# Shaping a minibinder against a bacterial DNA-binding protein

The target is a bacterial DNA-binding protein, or possibly one domain of it. Its site combines a helical face, rich in polar and basic side chains, with flanking loops that expose their backbone.

Target sequence: MTDDDREQVYKDFNEAVNMPPAEIEKFLNTDESKEVGWKGKDGNGDGESVGHASGRRIVEIKRTKKADLTDDDYAHMKKVVGYVHRHMAQGGPEDDKEHSAWRYSLMNWGHDPLKK

Starting minibinder, 93 residues: SEFKVIKKLAKKLAKKLKSGEFKDAALLVKAIMNPDDPEEAEMTANYFAEELTKAKDKKARKKIVKRIKKVLALALKDNGYSDKEIKEVLKLI

This is the structural model for those sequences.
Amino acid sequence: MTDDDREQVYKDFNEAVNMPPAEIEKFLNTDESKEVGWKGKDGNGDGESVGHASGRRIVEIKRTKKADLTDDDYAHMKKVVGYVHRHMAQGGPEDDKEHSAWRYSLMNWGHDPLKK
Amino acid sequence: SEFKVIKKLAKKLAKKLKSGEFKDAALLVKAIMNPDDPEEAEMTANYFAEELTKAKDKKARKKIVKRIKKVLALALKDNGYSDKEIKEVLKLI
């Protein structure tokens, strides 16, 4: 990844992640955060969902100095940007966005679609 | 080439949308997106299958297909396809 590519990813990540780290951590402790997402085959998984793990990784990245961010950090930040953009383009349910799996999944990825 | 495969999948998607085979259409959307993330893949397929099934008429279905095209355009761009290549794929749907 070039320095110009890193700068663009950094900018896009900070725009996509509209939740402060403390808010993400608070949400990650809720049942809503832990229930949404895929945990394994046939719902038999008792492990952490991909989105929940991403949320924890996002908090780590937000608390890391920019100069200390690694290639793996930037790869994850790019995944976060892509995820947020695609799920915002998909749109949420028309009848209850606030209590939707769509919103909860986005919040695990650091984006609250109902936040200004 | 991978681009030829994506175009074939887009043609299949158009057929499944026309025939009303919406679960298969949603799986084709997932395949064209080529996601690294099984959670995203599952959520996207389920969401579009449900929305296509709930669509009351052609107008509602066209709205959902427009959202599918937006999602696919973003996914293809993230996978390195040009704007011209993306337009070619979307025209098939």

Every structure and binding outcome here comes from prediction, and none has been measured.

The binder meets the site with its third and fourth helices. From helix 3, E39 lies against target G37, W38 and V50, E40 pairs with target R86, and Y47 and F48 cover target Q90. From helix 4, V71 and L74 rest on the target helix, and D78 also pairs with target R86. Each step edits the running best and is compared with it.

## The helical face and its neighbouring loops

Gain, loss or no change from K63D/R67H? A predicted loss. In binder helix 4, R67 only grazes target A89, Q90, G92 and E94, while histidine settles against Q90. Position 63 has no steady contact either way. The contacts do not explain the loss, though a less positive surface near target E94 may contribute.

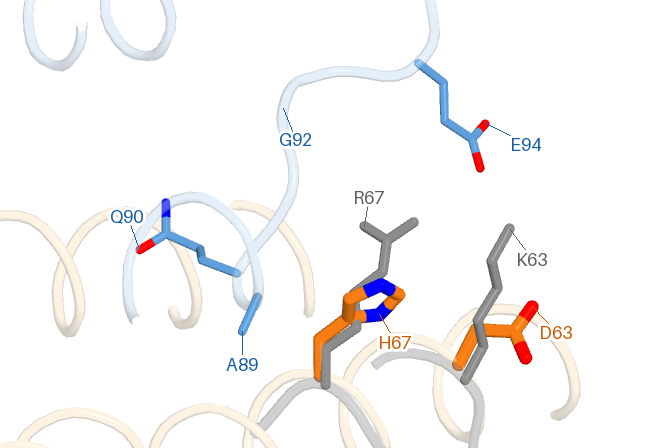
K63D/R67H near target A89, Q90, G92 and E94, with old side chains gray, new ones orange and target residues blue. Throughout, dashed lines are the polar contacts of just the one model drawn; the text follows the consensus of the predictions, so the two can differ.

Would E39H/E40Y disrupt binding to the target? Yes, predicted binding is severely disrupted. Binder E39 hydrogen-bonds to the backbone of target V50 and G51, and E40 makes a salt bridge with target R86. With rings replacing both carboxylates, no reliable bound arrangement emerges, suggesting that one or both acids help locate helix 3.

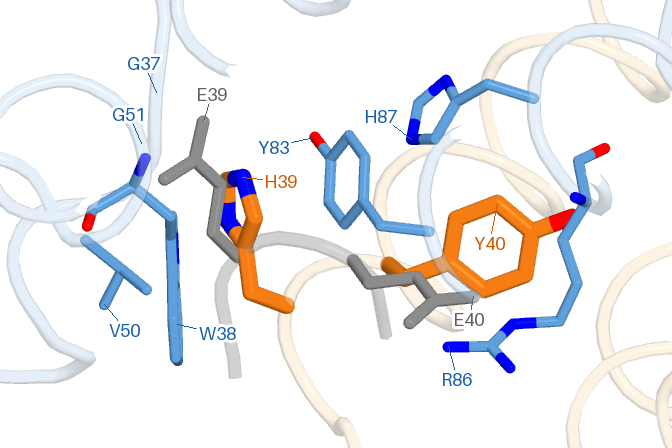
E39H/E40Y beside target W38, V50, G51, Y83, R86 and H87.

Does E40K/L74G reduce the binder's affinity for the target? Yes, it sharply reduces predicted affinity, and the binder's placement becomes uncertain. Lysine would bring a positive charge toward target R86, while glycine removes the leucine side chain that rests on target H85 and R86 and may loosen binder helix 4.

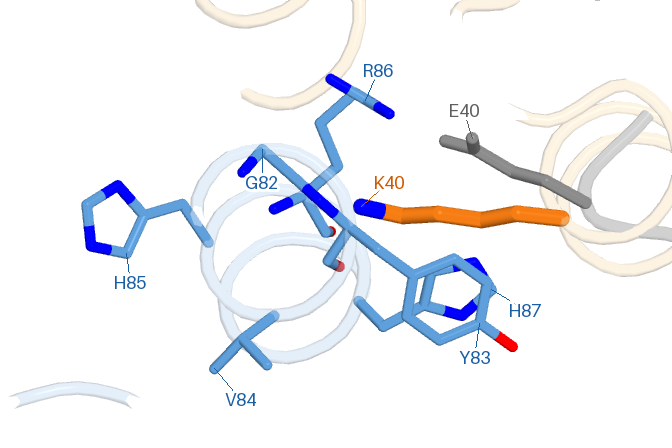
E40K, laid onto the earlier design's pose, with target G82 through H87.

Would E40W/M43Q leave the binder binding any differently from the running best? Yes, far more weakly in the model. Binder W40 lies against target Y83, R86 and H87 and hydrogen-bonds to H87, while Q43 trades methionine's faint contacts for a hydrogen bond to target Q90. These seem a poor exchange for the E40 salt bridge and binder E39's bond to the target V50 backbone, both now missing.

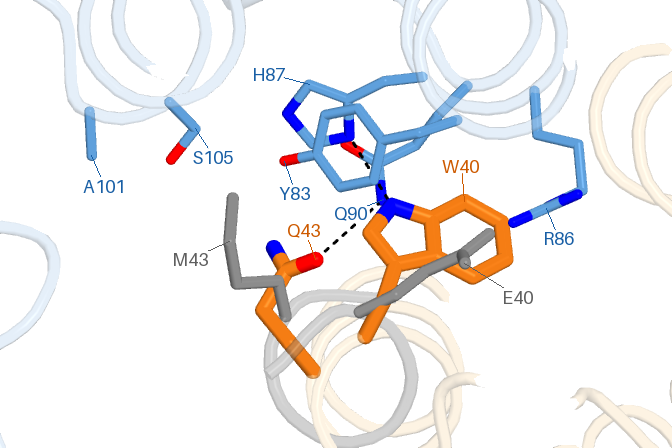
E40W/M43Q among target Y83, R86, H87, Q90 and S105.

If L74F/D78N went into the binder, would the complex be more or less stable? Much less stable, by prediction, with no dependable docking. Asparagine cannot keep binder D78's salt bridge to target R86, and phenylalanine may be too bulky where L74 meets target H85 and R86. Either edit could be responsible.

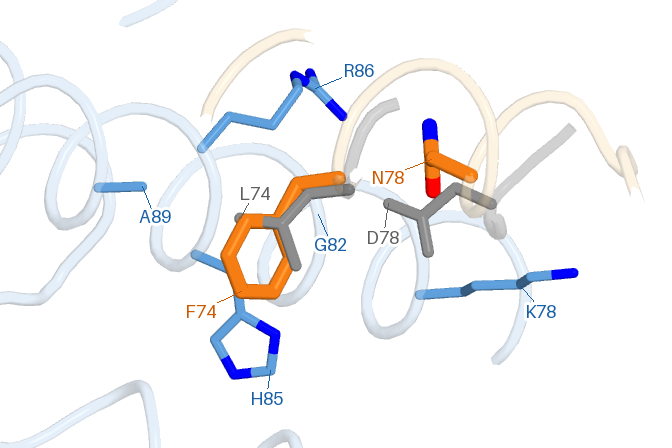
L74F/D78N facing target G82, H85, R86 and A89.

Is E39M/E40Y expected to enhance or reduce affinity? It is expected to reduce it greatly, and the binder finds no convincing position. Methionine has roughly glutamate's reach but is a poor hydrogen-bond partner for the backbone of target V50 and G51. Tyrosine offers target R86 no countercharge.

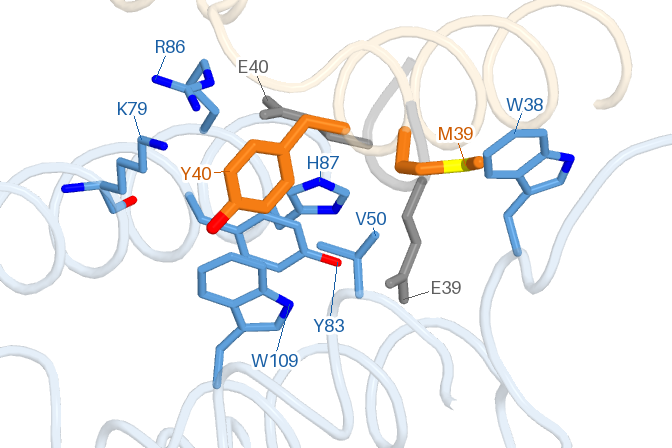
E39M/E40Y, laid onto the earlier design's pose, near target W38, V50, Y83 and R86.

Gain, loss or no change from T44S/R67H? A computed loss. Binder T44 and R67 touch the target only lightly, whereas S44 hydrogen-bonds to target Q90 and H67 to its backbone. Those added bonds leave the result unexplained. R67H appears in another losing pair, but is never tested alone.

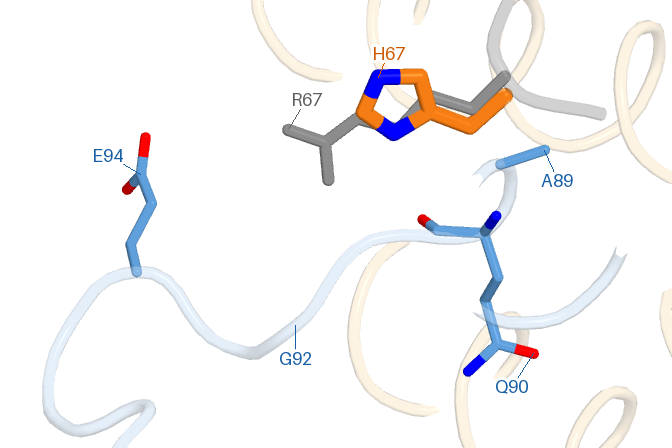
R67H beside target A89, Q90, G92 and E94.

Would E39R/F48H disrupt binding? Yes, modelled binding is weakened. Binder R39 gives up glutamate's backbone bonds and merely brushes the target loop around G37 and S49, and binder E40 loses its salt bridge. H48 still meets target Q90, as phenylalanine does. Arginine donates hydrogen bonds, so it probably cannot stand in for an acceptor here.

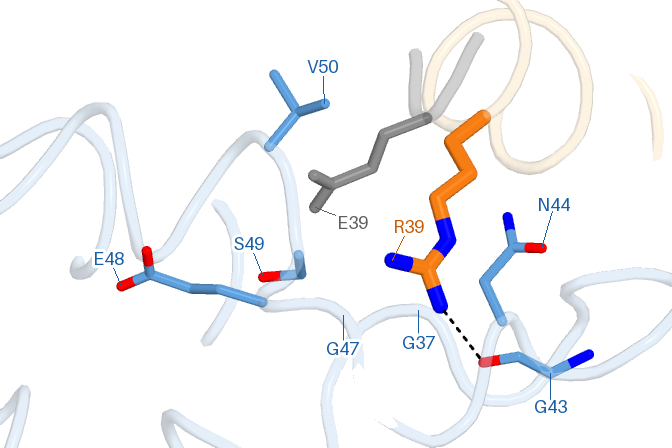
E39R near target G37, G43, N44, E48, S49 and V50.

Does E39Y/E40Y reduce the binder's affinity? Yes, predicted affinity falls steeply, and the model cannot place the binder with confidence. Paired tyrosines add surface to helix 3, but bulk apparently does not replace the carboxylates that engage the target's V50 and G51 backbone and its R86 side chain.

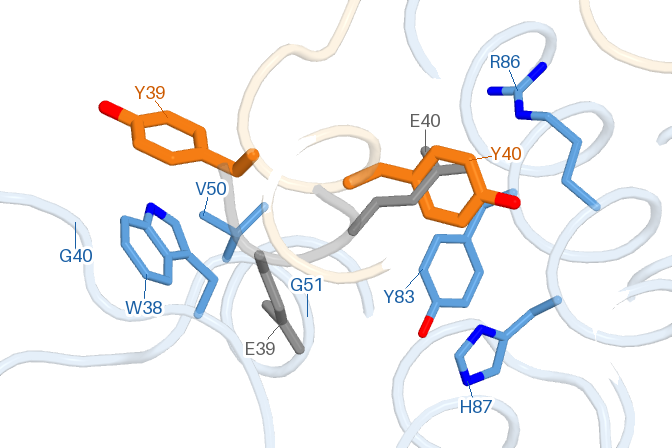
E39Y/E40Y with target W38, V50, G51, Y83 and R86.

## Around target Y83, H87 and Q90

Would Y47T/V71Y leave the binder binding any differently from the running best? Yes, more weakly, according to the prediction. Binder T47 keeps contact with target Q90 and adds a hydrogen bond, but Y71 leans on target R86 in place of valine's partners, A89 and Q90. The fit around Q90 may suffer from either size change. The starting design remains the running best.

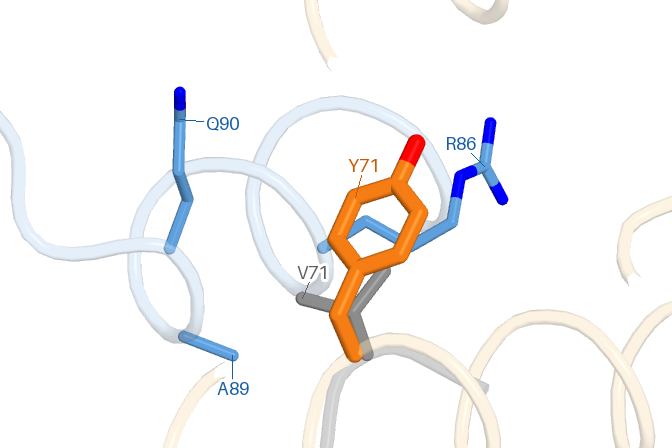
V71Y next to target R86, A89 and Q90.

If M43E/K91N went into the binder, would the complex be more or less stable? More stable in the model, and both edits are carried forward. Binder M43 only skims the target, whereas E43 hydrogen-bonds to target Y83, H87 and S105, whose hydroxyl and imidazole groups suit a carboxylate. Binder E39 also gains a bond to the target W38 backbone. Position 91, in binder helix 5, has no steady contact before or after, so E43 offers a plausible explanation, though the edits are not separated.

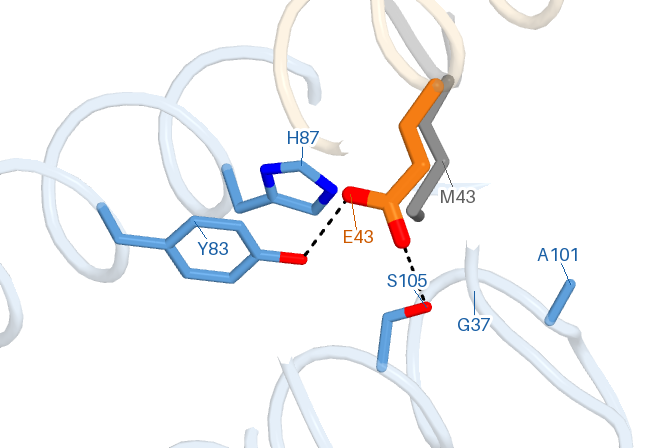
M43E among target Y83, H87, A101 and S105.

Is E39L/E40W expected to be affinity-enhancing or affinity-reducing? Expected to be strongly reducing, with no trustworthy bound structure. Leucine's side chain cannot make binder E39's bonds to the backbone of target W38, V50 and G51, and tryptophan cannot form a salt bridge with target R86. The new E43 apparently does not compensate.

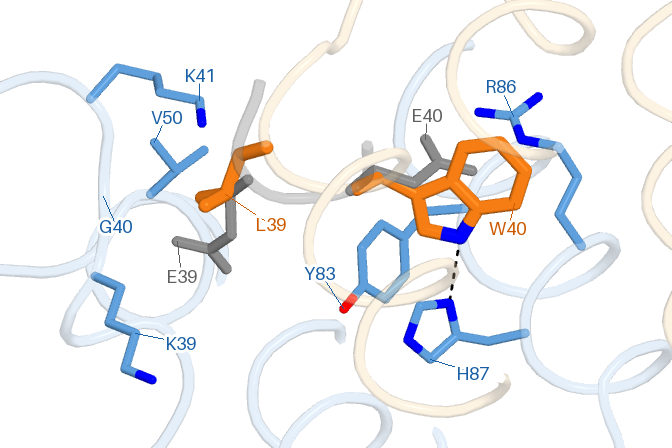
E39L/E40W near target K39, V50, Y83, R86 and H87.

Gain, loss or no change from Y47I/V71Y? A large predicted loss. Binder Y47 now hydrogen-bonds to the backbone of target Q90 and G92, which isoleucine's side chain cannot do. The binder shifts: I47 hardly reaches the target, Y71 hydrogen-bonds to target R86, and E39 loses its bonds to target W38 and V50. New contacts, including a salt bridge from binder D37 to target K79, seem insufficient to offset this.

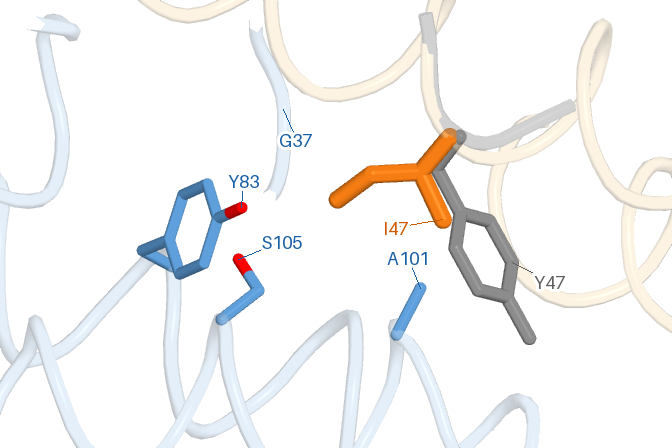
Y47I, with the old binder laid onto the new pose, near target G37, Y83, A101 and S105.

## The flanking loops and the polar patch between them

Would L9N/P38K disrupt binding? No, it enhances predicted binding, and both edits join the running best. At the start of binder helix 3, P38 rests on target W38, while lysine only grazes it. The neighbouring binder E39 gains contact with target S49. Position 9, in binder helix 1, has no steady contact either way. Removing proline may let the helix end adjust, but the contacts give no firm explanation.

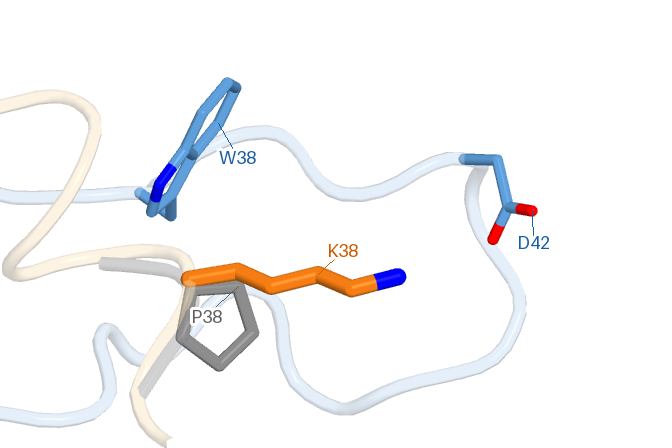
P38K beside target W38 and D42.

Does E42Q/R67N reduce the binder's affinity? No, it raises computed affinity, and both edits are kept. Binder Q42 touches target W38 less than glutamate does. N67 retains arginine's contact and backbone bond with target Q90, giving up the bond to target G92 and the salt bridge to target E94. It also removes a positive charge near target K97, while binder Y47 gains contact with target W102. Less repulsion and a better-seated tyrosine may outweigh the losses.

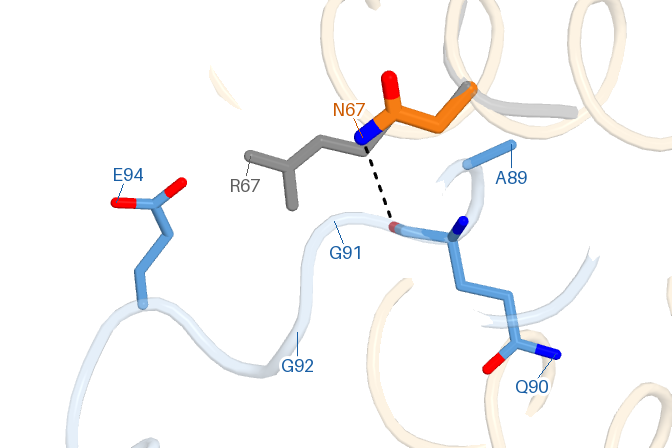
R67N alongside target A89, Q90, G91, G92 and E94.

Would E40P/Y47H leave the binder binding any differently from the running best? Yes, it is predicted to bind far more weakly. Binder P40 touches target V50 and Y83 but loses the R86 salt bridge. H47 still meets target Q90, without tyrosine's backbone bonds or its contact with target W102. Binder E39 and E43 also lose hydrogen bonds, suggesting a disturbance along helix 3.

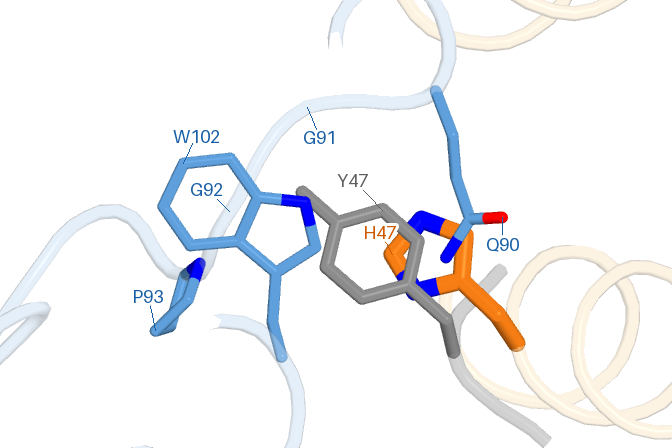
Y47H near target Q90, G92, P93 and W102.

If E39M/E43D went into the binder, would the complex be more or less stable? Less stable, as modelled. Binder M39 still lies against target W38 and V50 but makes none of glutamate's backbone bonds. D43 keeps the charge yet loses target Y83, H87 and S105, probably because aspartate is too short to reach them.

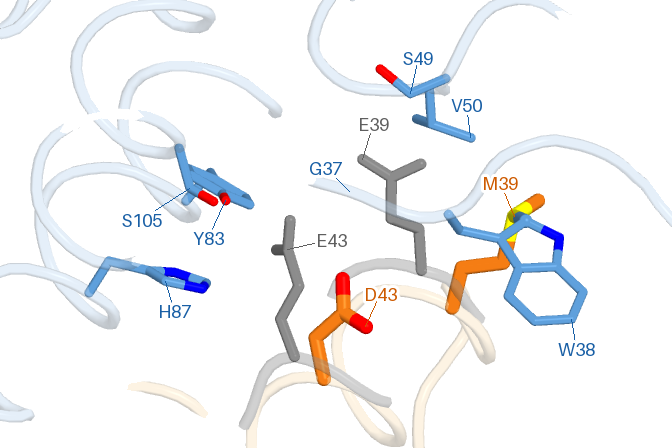
E39M/E43D with target W38, V50, Y83, H87 and S105.

Is E43R/F48N expected to enhance or reduce affinity? It is expected to reduce it substantially. Binder R43 still hydrogen-bonds to target Y83 and S105 but no longer rests on H87, and N48 loses phenylalanine's contact with target Q90. Binder E39 and Y47 lose backbone bonds to target G51 and Q90, respectively. The longer, oppositely charged side chain, the missing ring or both may unsettle the fit.

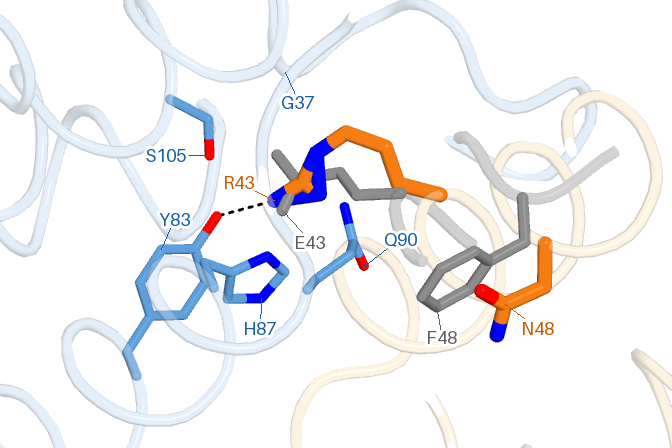
E43R/F48N among target Y83, H87, Q90 and S105.

## The whole interface

The overall best design carries L9N/P38K/E42Q/M43E/R67N/K91N and is predicted to bind far better than the start.

Final sequence: SEFKVIKKNAKKLAKKLKSGEFKDAALLVKAIMNPDDKEEAQETANYFAEELTKAKDKKARKKIVKNIKKVLALALKDNGYSDKEIKEVLNLI

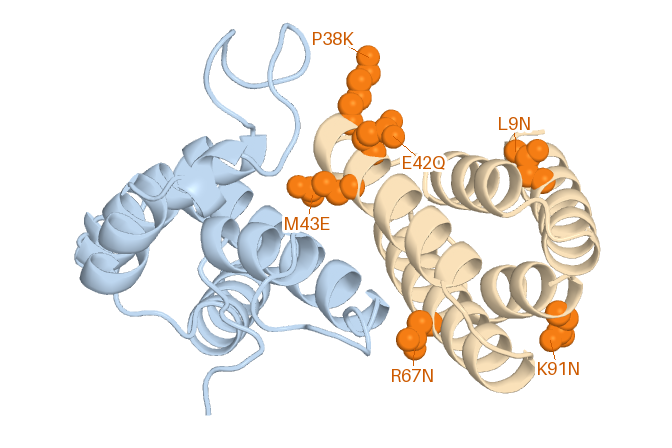
The final complex, with the target pale blue, the binder pale orange and side chains that differ from the start as orange spheres.

The predictions favor a binder with well-placed acids. Glutamate at binder position 39 bonds to the backbone of target W38, V50 and G51. Binder E40 and D78 pair with target R86, and glutamate at 43 reaches target Y83, H87 and S105.

Around target Q90, they favor close packing supported by hydrogen bonds. Binder Y47 supplies a ring and a hydroxyl, F48 another ring, and T44 and N67 small polar groups, while the aliphatic V71 and L74 fit along the target helix. At the rim of the final model, binder K54 and K63 pair with target D95 and E94, respectively.

The predictions disfavor replacing the acids at binder positions 39 and 40 with aromatic, hydrophobic or basic residues, shortening or reversing the acid at 43, and neutralizing 78. They also disfavor smaller residues at 47 and 48 and large rings at 71 and 74. Because every step pairs its edits, these single-position preferences are inferences. Overall, they favor keeping the salt bridges to target R86 and the backbone bonds of binder E39 and Y47, then giving nearby polar groups on the target a partner that can reach them.